# Substitutions in a minibinder against a MoaD/ThiS family protein

The target is a MoaD/ThiS family protein from unclassified candidate division NC10.

Target sequence: MARVRFLGLVRDWMRCSSLEADADSLREILRAMREKGGWRLEEKAFRNGDRPIPEMEFLVNGHNVRFLQGVDTALKPEDEVVVFLHRSWAEVPFM

Starting binder sequence: SEHEPTVRDMVNIIRGSRAVIAATSSEKLKARHQSDINDLSEFLAKMAEKSPEVRKILDEILA

The two are predicted to dock like this:
């Protein structure tokens, strides 16, 4: 099973630090996240039902999926997936 | 290197969170940002342990 770790605010939204999923692609990881996190996670992290917000970043075995096949990135058993938010400096009130 | 943009993103998030902690009086906001720093720092250390390329990138960014 693929192992998924949640960092930072995603961990708070998911109400768990990790999840194991029998998933053949990142798209199936996203489904598992929505099922586990429920409406609270979906309200914060997804748009149009199934599209993650652009601030959400995904690594597969340390490689960012924006350099792979995005949500269609294939997963193997024992792959490590990490989910975190890329935060913009716009959230810093003053420097 | 395919790793460099990701490592830079994580370092920038950490630096940004440190700046927020220094600038705010909100204990809730400090705690949230400190939690982010802890998580990302631990993950970056794990990446650098497994990958000499990531170690080199971190050394260059933090130099």
């Amino acid at each position: 099973m693929a192992r998924v770790r949640f960092l930072g605010l995603v961990r708070d939204w998911m109400r768990c630090s990790s999840l194991e999923a029998d998933a053949d692609s990142l798209r199936e990881i996203l489904r598992a996240m929505r099922e586990k996190g429920g409406w609270r996670l979906e309200e914060k992290a997804f748009r149009n039902g199934d599209r993650p917000i652009p601030e959400m970043e995904f690594l597969v075995n340390g490689h960012n999926v924006r350099f792979l096949q995005g949500v269609d990135t294939a997963l193997k058993p024992e792959d490590e997936v990490v989910v975190f938010l890329h935060r913009s400096w716009a959230e810093v009130p003053f420097m | 290197s395919e790793h460099e943009p990701t490592v830079r993103d994580m370092v920038n998030i950490i630096r940004g969170s440190r700046a927020v902690i220094a600038a705010t009086s909100s204990e809730k906001l400090k705690a949230r940002h400190q939690s982010d720093i802890n998580d990302l720092s631990e993950f970056l250390a794990k990446m650098a342990e497994k990958s000499p390329e990531v170690r080199k990138i971190l050394d260059e960014i933090l130099a």

All structures and outcomes here are computational predictions, and none has been tested by experiment.

## Variant 1: D36Y

Per the model, binding after D36Y moves sharply upward relative to the starting design. In the binder's second helix, D36 forms a salt bridge with target R87. Tyrosine gives that up, lying against target G8, L9 and D12 and making a hydrogen bond to D12. A ring that covers surface while keeping a polar tip seems to be worth more here than the charge pair. D36Y is carried forward as the running best.

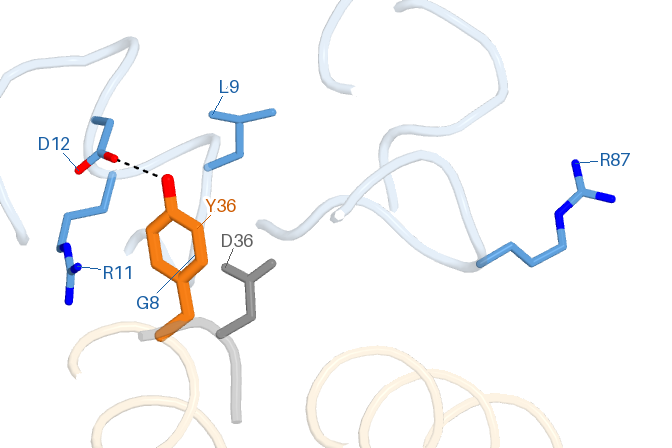
D36Y beside target G8, L9, D12 and R87, with the old side chain in gray, the new one in orange and target residues in blue. Here and below, any dashes link polar atoms that lie close in one sampled model; the discussion ignores those that don't recur across predictions.

## Variant 2: I13R/Y36H

Consider I13R/Y36H: predicted affinity falls far below that of the running best. In the binder's first helix, I13 rests on target F84, whereas arginine lies against target L85, R87 and S88. Histidine at binder position 36 keeps the tyrosine's partners, including the hydrogen bond to target D12.

Losing a hydrophobic contact and placing two arginines together could explain the drop, but the smaller ring at 36 may also contribute. The effects cannot be separated, and neither substitution is kept.

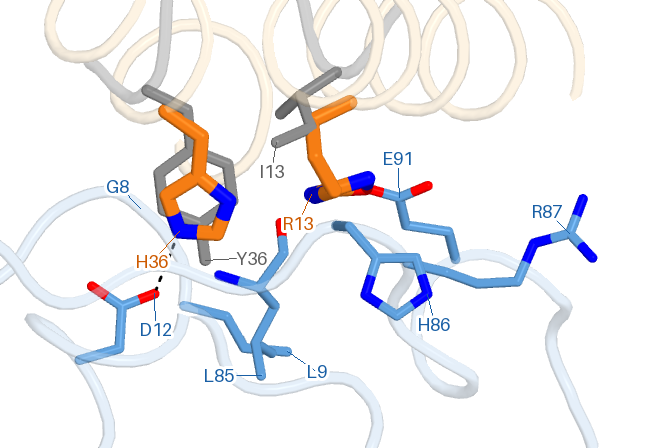
I13R/Y36H with target G8, L9, D12, L85 and R87.

## Variant 3: T6Y

Against the running best, T6Y is predicted to lose heavily on binding. T6, in the binder's first helix, touches target L59 and F84 and hydrogen-bonds to target N64. Tyrosine retains both nonpolar contacts but loses the bond. Both side chains carry a hydroxyl, but tyrosine holds it much farther from the backbone, and its bulk may fit poorly here. T6 stays.

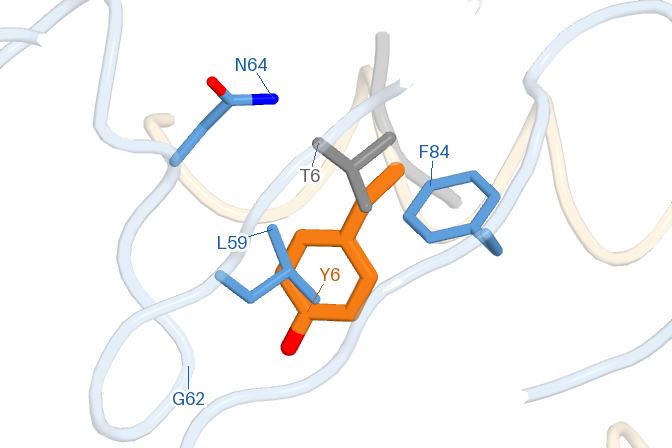
T6Y among target L59, G62, N64 and F84.

## Variant 4: G16L

The binder bearing G16L underperforms the running best in predicted binding. G16, in the binder's first helix, has no consistent target partner, while leucine reaches target W89. Leucine against an indole ring would ordinarily look favorable, so the contacts do not explain the loss. The glycine is retained.

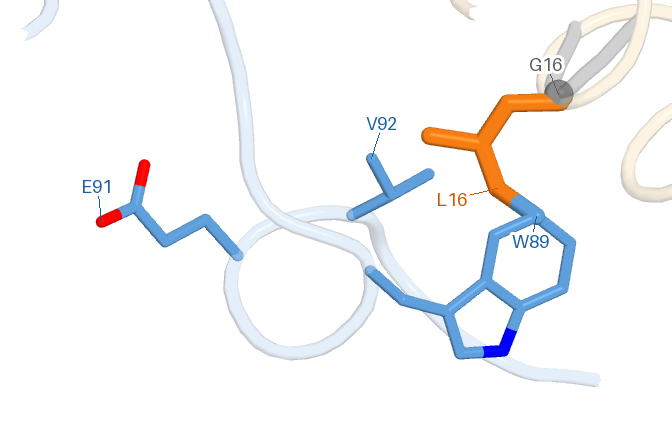
G16L near target W89, E91 and V92.

## Variant 5: L40F

For L40F, the computed change in binding is a large increase over the running best. L40, in the binder's second helix, only grazes target L7 and G8. Phenylalanine settles against both and also reaches target F84, suggesting that the larger ring fills space that leucine leaves open.

Two polar links disappear elsewhere: the hydrogen bond from binder T6 to target N64, and a salt bridge from binder D39 to target R5. Better packing apparently outweighs them, which also cautions against blaming the T6Y result on that hydrogen bond alone. The running best is now D36Y/L40F.

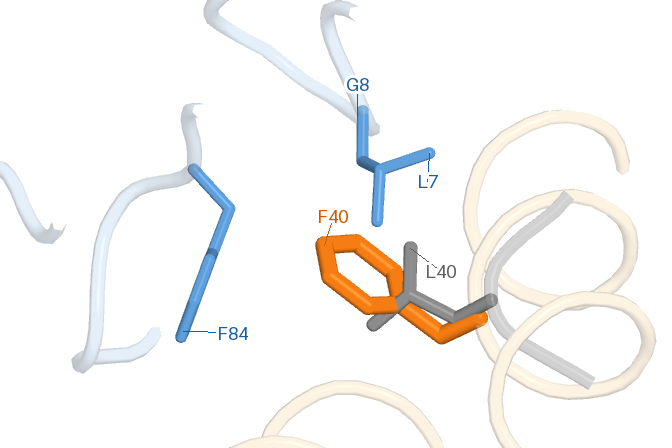
L40F with target L7, G8 and F84.

## Variant 6: D39Q/F43G

Modelled binding after D39Q/F43G moves steeply downward from the running best. Both positions lie in the binder's second helix. D39 forms a salt bridge with target R11 and a hydrogen bond to the backbone of target G8, while F43 sits against target L7, L59 and V82.

The variant docks differently. Its Q39 touches target R87 and hydrogen-bonds to the backbone of target L85 and R87, and its G43 makes no lasting contact. Removing a charged anchor and a hydrophobic one together plausibly unseats the helix, though their shares are unknown. Both substitutions are dropped.

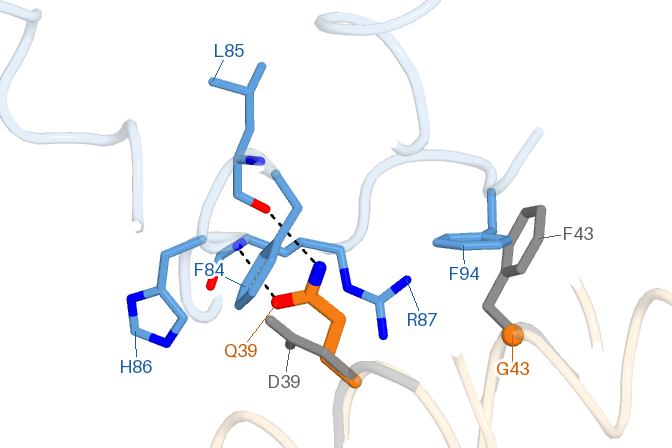
D39Q/F43G near target L85, H86 and R87, with the earlier binder overlaid on the variant's pose.

## Variant 7: D39Y

With D39Y, the expected affinity for the target is greatly lowered relative to the running best. The binder's aspartate ties the second helix to target R11 and the G8 backbone. With tyrosine there, the binder cannot be placed reliably, so no new contacts can be described. The site probably needs a short, negatively charged side chain, and tyrosine is neither. D39 remains.

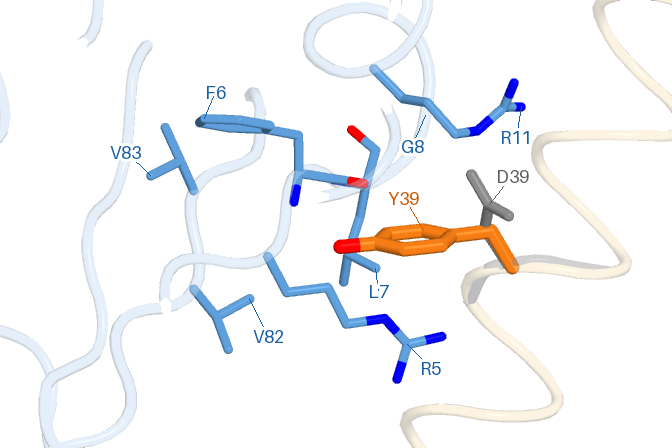
D39Y overlaid on the earlier design's pose, beside target R5, L7, G8 and R11.

## Variant 8: D39S/E42Q

Set against the running best, D39S/E42Q loses by a wide margin in predicted binding. The binder adopts another pose, in which S39 merely brushes target H86 in place of the aspartate's links to target G8 and R11. Binder position 42, also in the second helix, has no stable target contact as either glutamate or glutamine.

E42Q cannot be cleared of a role, but all three variants that remove D39 fare much worse, which points to its carboxylate as an anchor. The running best is unchanged.

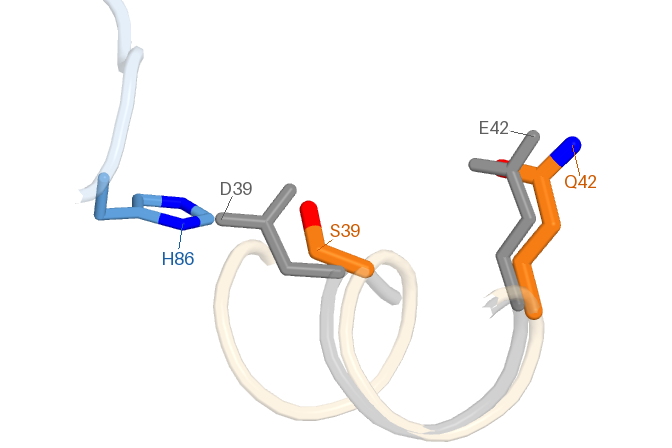
D39S/E42Q and target H86, with the earlier binder overlaid on the variant's pose.

## Variant 9: F43Y

The binder bearing F43Y is predicted to outperform the running best. Tyrosine keeps this second-helix ring against target L7, L59 and V82, and a salt bridge appears between binder K46 and target E80. The added hydroxyl has no identified hydrogen-bond partner, so the benefit may come from a small adjustment in how the helix sits. F43Y joins D36Y and L40F.

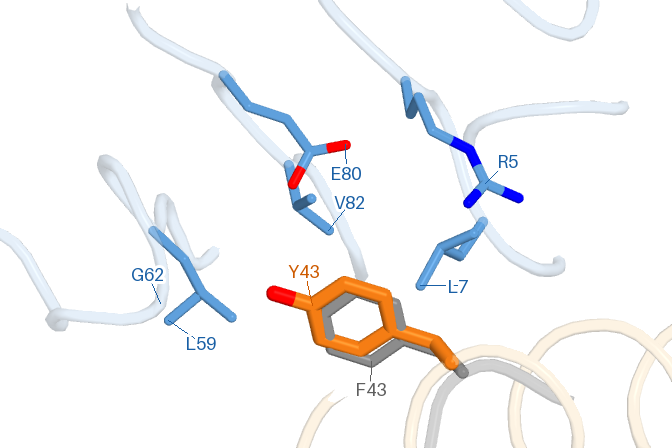
F43Y among target L7, L59, E80 and V82.

## Variant 10: N12S

The predicted change in binding for N12S is essentially none. Neither asparagine nor serine at this position in the binder's first helix engages the target consistently. The salt bridge from binder K46 to target E80 disappears without evident cost, so it may not be what makes F43Y favorable. The running best keeps N12.

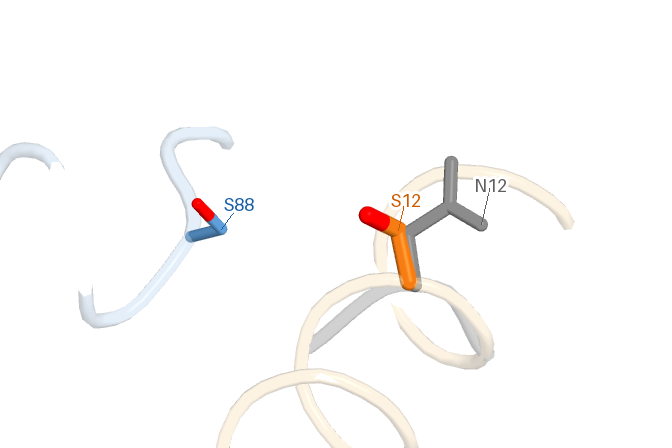
N12S with target S88.

## Variant 11: K46E/V54W

According to the model, binding after K46E/V54W moves upward from the running best. In the binder's second helix, K46 pairs with target E80 but also sits near the positive charge of target R5. Glutamate replaces that likely repulsion with a salt bridge to R5. In the binder's third helix, V54 has no regular contact, whereas tryptophan reaches target G62; a glycine leaves its backbone accessible to a flat ring.

Elsewhere, binder H3 gains a hydrogen bond to the backbone of target G62 and contact with target H63, and binder D39 now also rests against target R11. Either substitution, or both, could supply the gain. Both are carried forward.

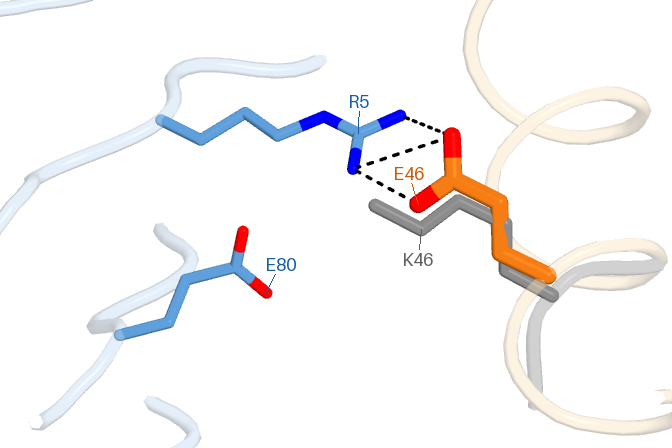
K46E with target R5 and E80.

## Variant 12: E2R

Consider E2R, which leaves predicted affinity about level with the running best. E2, in the binder's N-terminal loop, hydrogen-bonds to target H63 and leans on target F67. Arginine keeps only the F67 contact, while binder T6 regains its hydrogen bond to target N64. These changes may offset each other, or charge may matter little here. E2R is not adopted.

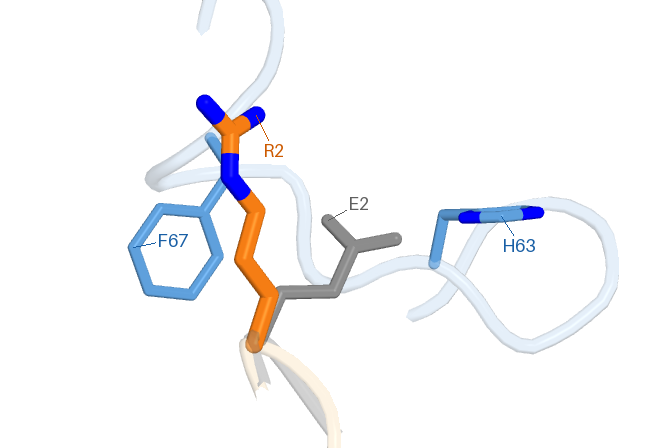
E2R beside target H63 and F67.

## Variant 13: L29V/H33R

Against the running best, L29V/H33R is expected to tie on binding. In the binder's second helix, L29 has no persistent partner, and valine only skims target M95. Binder H33 touches and hydrogen-bonds to target W89, whereas arginine bonds to the backbone of target M95. Binder V20 also loses contact with W89. This end of the target seems to accept alternative contacts without rewarding them. Neither substitution is kept.

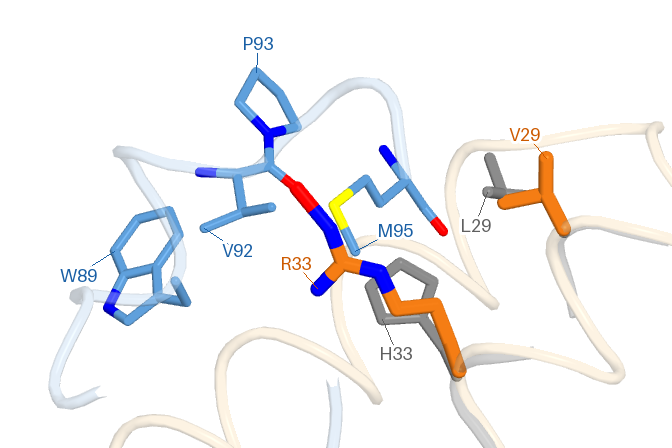
L29V/H33R near target W89, V92, P93 and M95.

## Variant 14: V20I

In the predictions, the binder bearing V20I performs like the running best. V20, in the binder's first helix, rests against target W89. Isoleucine, despite its extra carbon, makes only glancing contact with that ring, which suggests that close packing here contributes little. V20 stays.

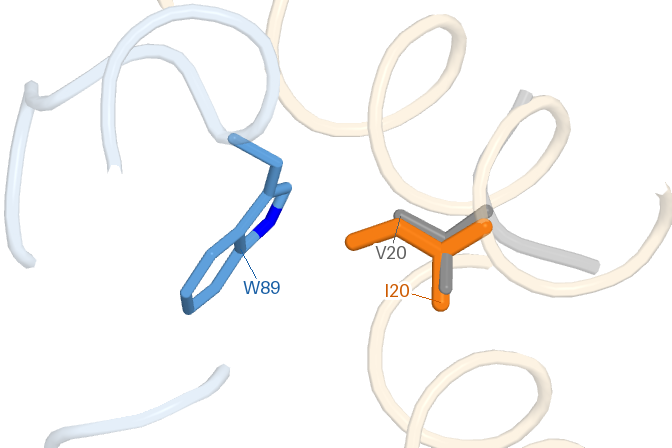
V20I beside target W89.

## Variant 15: D9M

For D9M, computed binding shows no appreciable change from the running best. D9, in the binder's first helix, contacts target H86. The longer, nonpolar methionine keeps that contact and adds target E57 and F84. Binder T6 recovers its bond to target N64, while binder V20 parts from target W89. More contacts need not mean stronger predicted binding, and D9M is set aside.

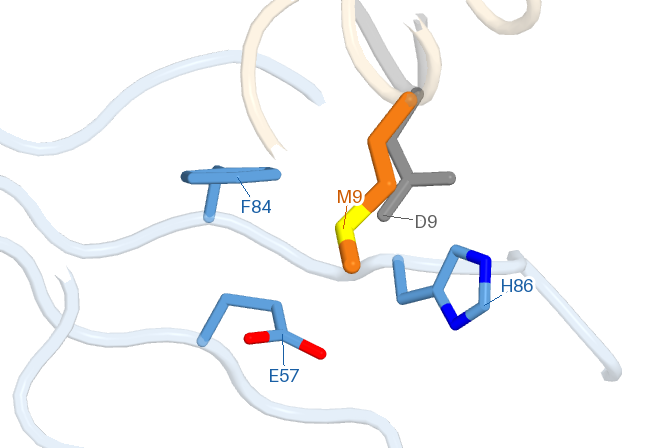
D9M among target E57, F84 and H86.

## Variant 16: V20L

Per the model, binding after V20L moves neither up nor down to any clear degree. Leucine trades the binder valine's contact with target W89 for a light touch on target F94. Valine, isoleucine and leucine all fare alike, so this first-helix position appears tolerant of branched nonpolar side chains. The running best stands.

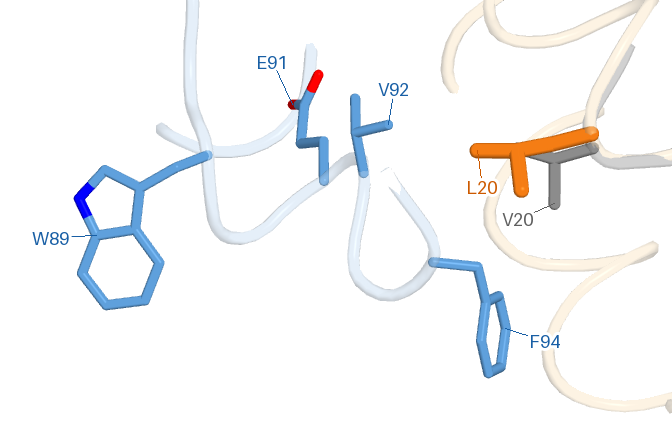
V20L near target W89, V92 and F94.

## The best design and what the target wants

The best design overall is D36Y/L40F/F43Y/K46E/V54W, from variant 11, which is predicted to bind far better than the starting design.

Its sequence: SEHEPTVRDMVNIIRGSRAVIAATSSEKLKARHQSYINDFSEYLAEMAEKSPEWRKILDEILA

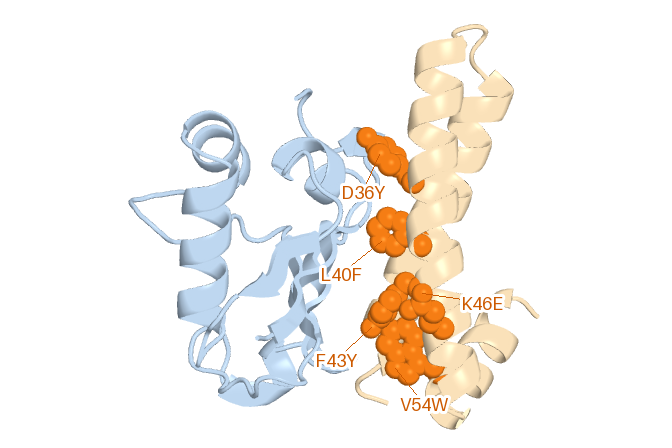
The final complex, with the target in pale blue, the binder in pale orange and the side chains that differ from the start as orange spheres.

The predictions favor an interface carried by the binder's second helix, with three aromatic side chains: tyrosine at 36 against target G8, L9 and D12, phenylalanine at 40 against target L7, G8 and F84, and tyrosine at 43 against target L7, L59 and V82. Among these rings, aspartate at 39 appears to hold the pose through target R11 and the G8 backbone. Glutamate at 46, facing target R5, and tryptophan at 54, over target G62, are favored as a pair.

On the binder's first helix, the predictions support keeping a small threonine at 6 and nonpolar M10 and I13 against target F84, although M10 is never varied and I13 changes only alongside Y36. Binder positions 2, 9, 12, 20, 29 and 33 tolerate the substitutions tried but gain nothing from them. The changes the predictions advise against are replacing D39, placing tyrosine at 6 or leucine at 16, and the combinations I13R/Y36H and D39Q/F43G, each of which gives up hydrophobic packing on the target.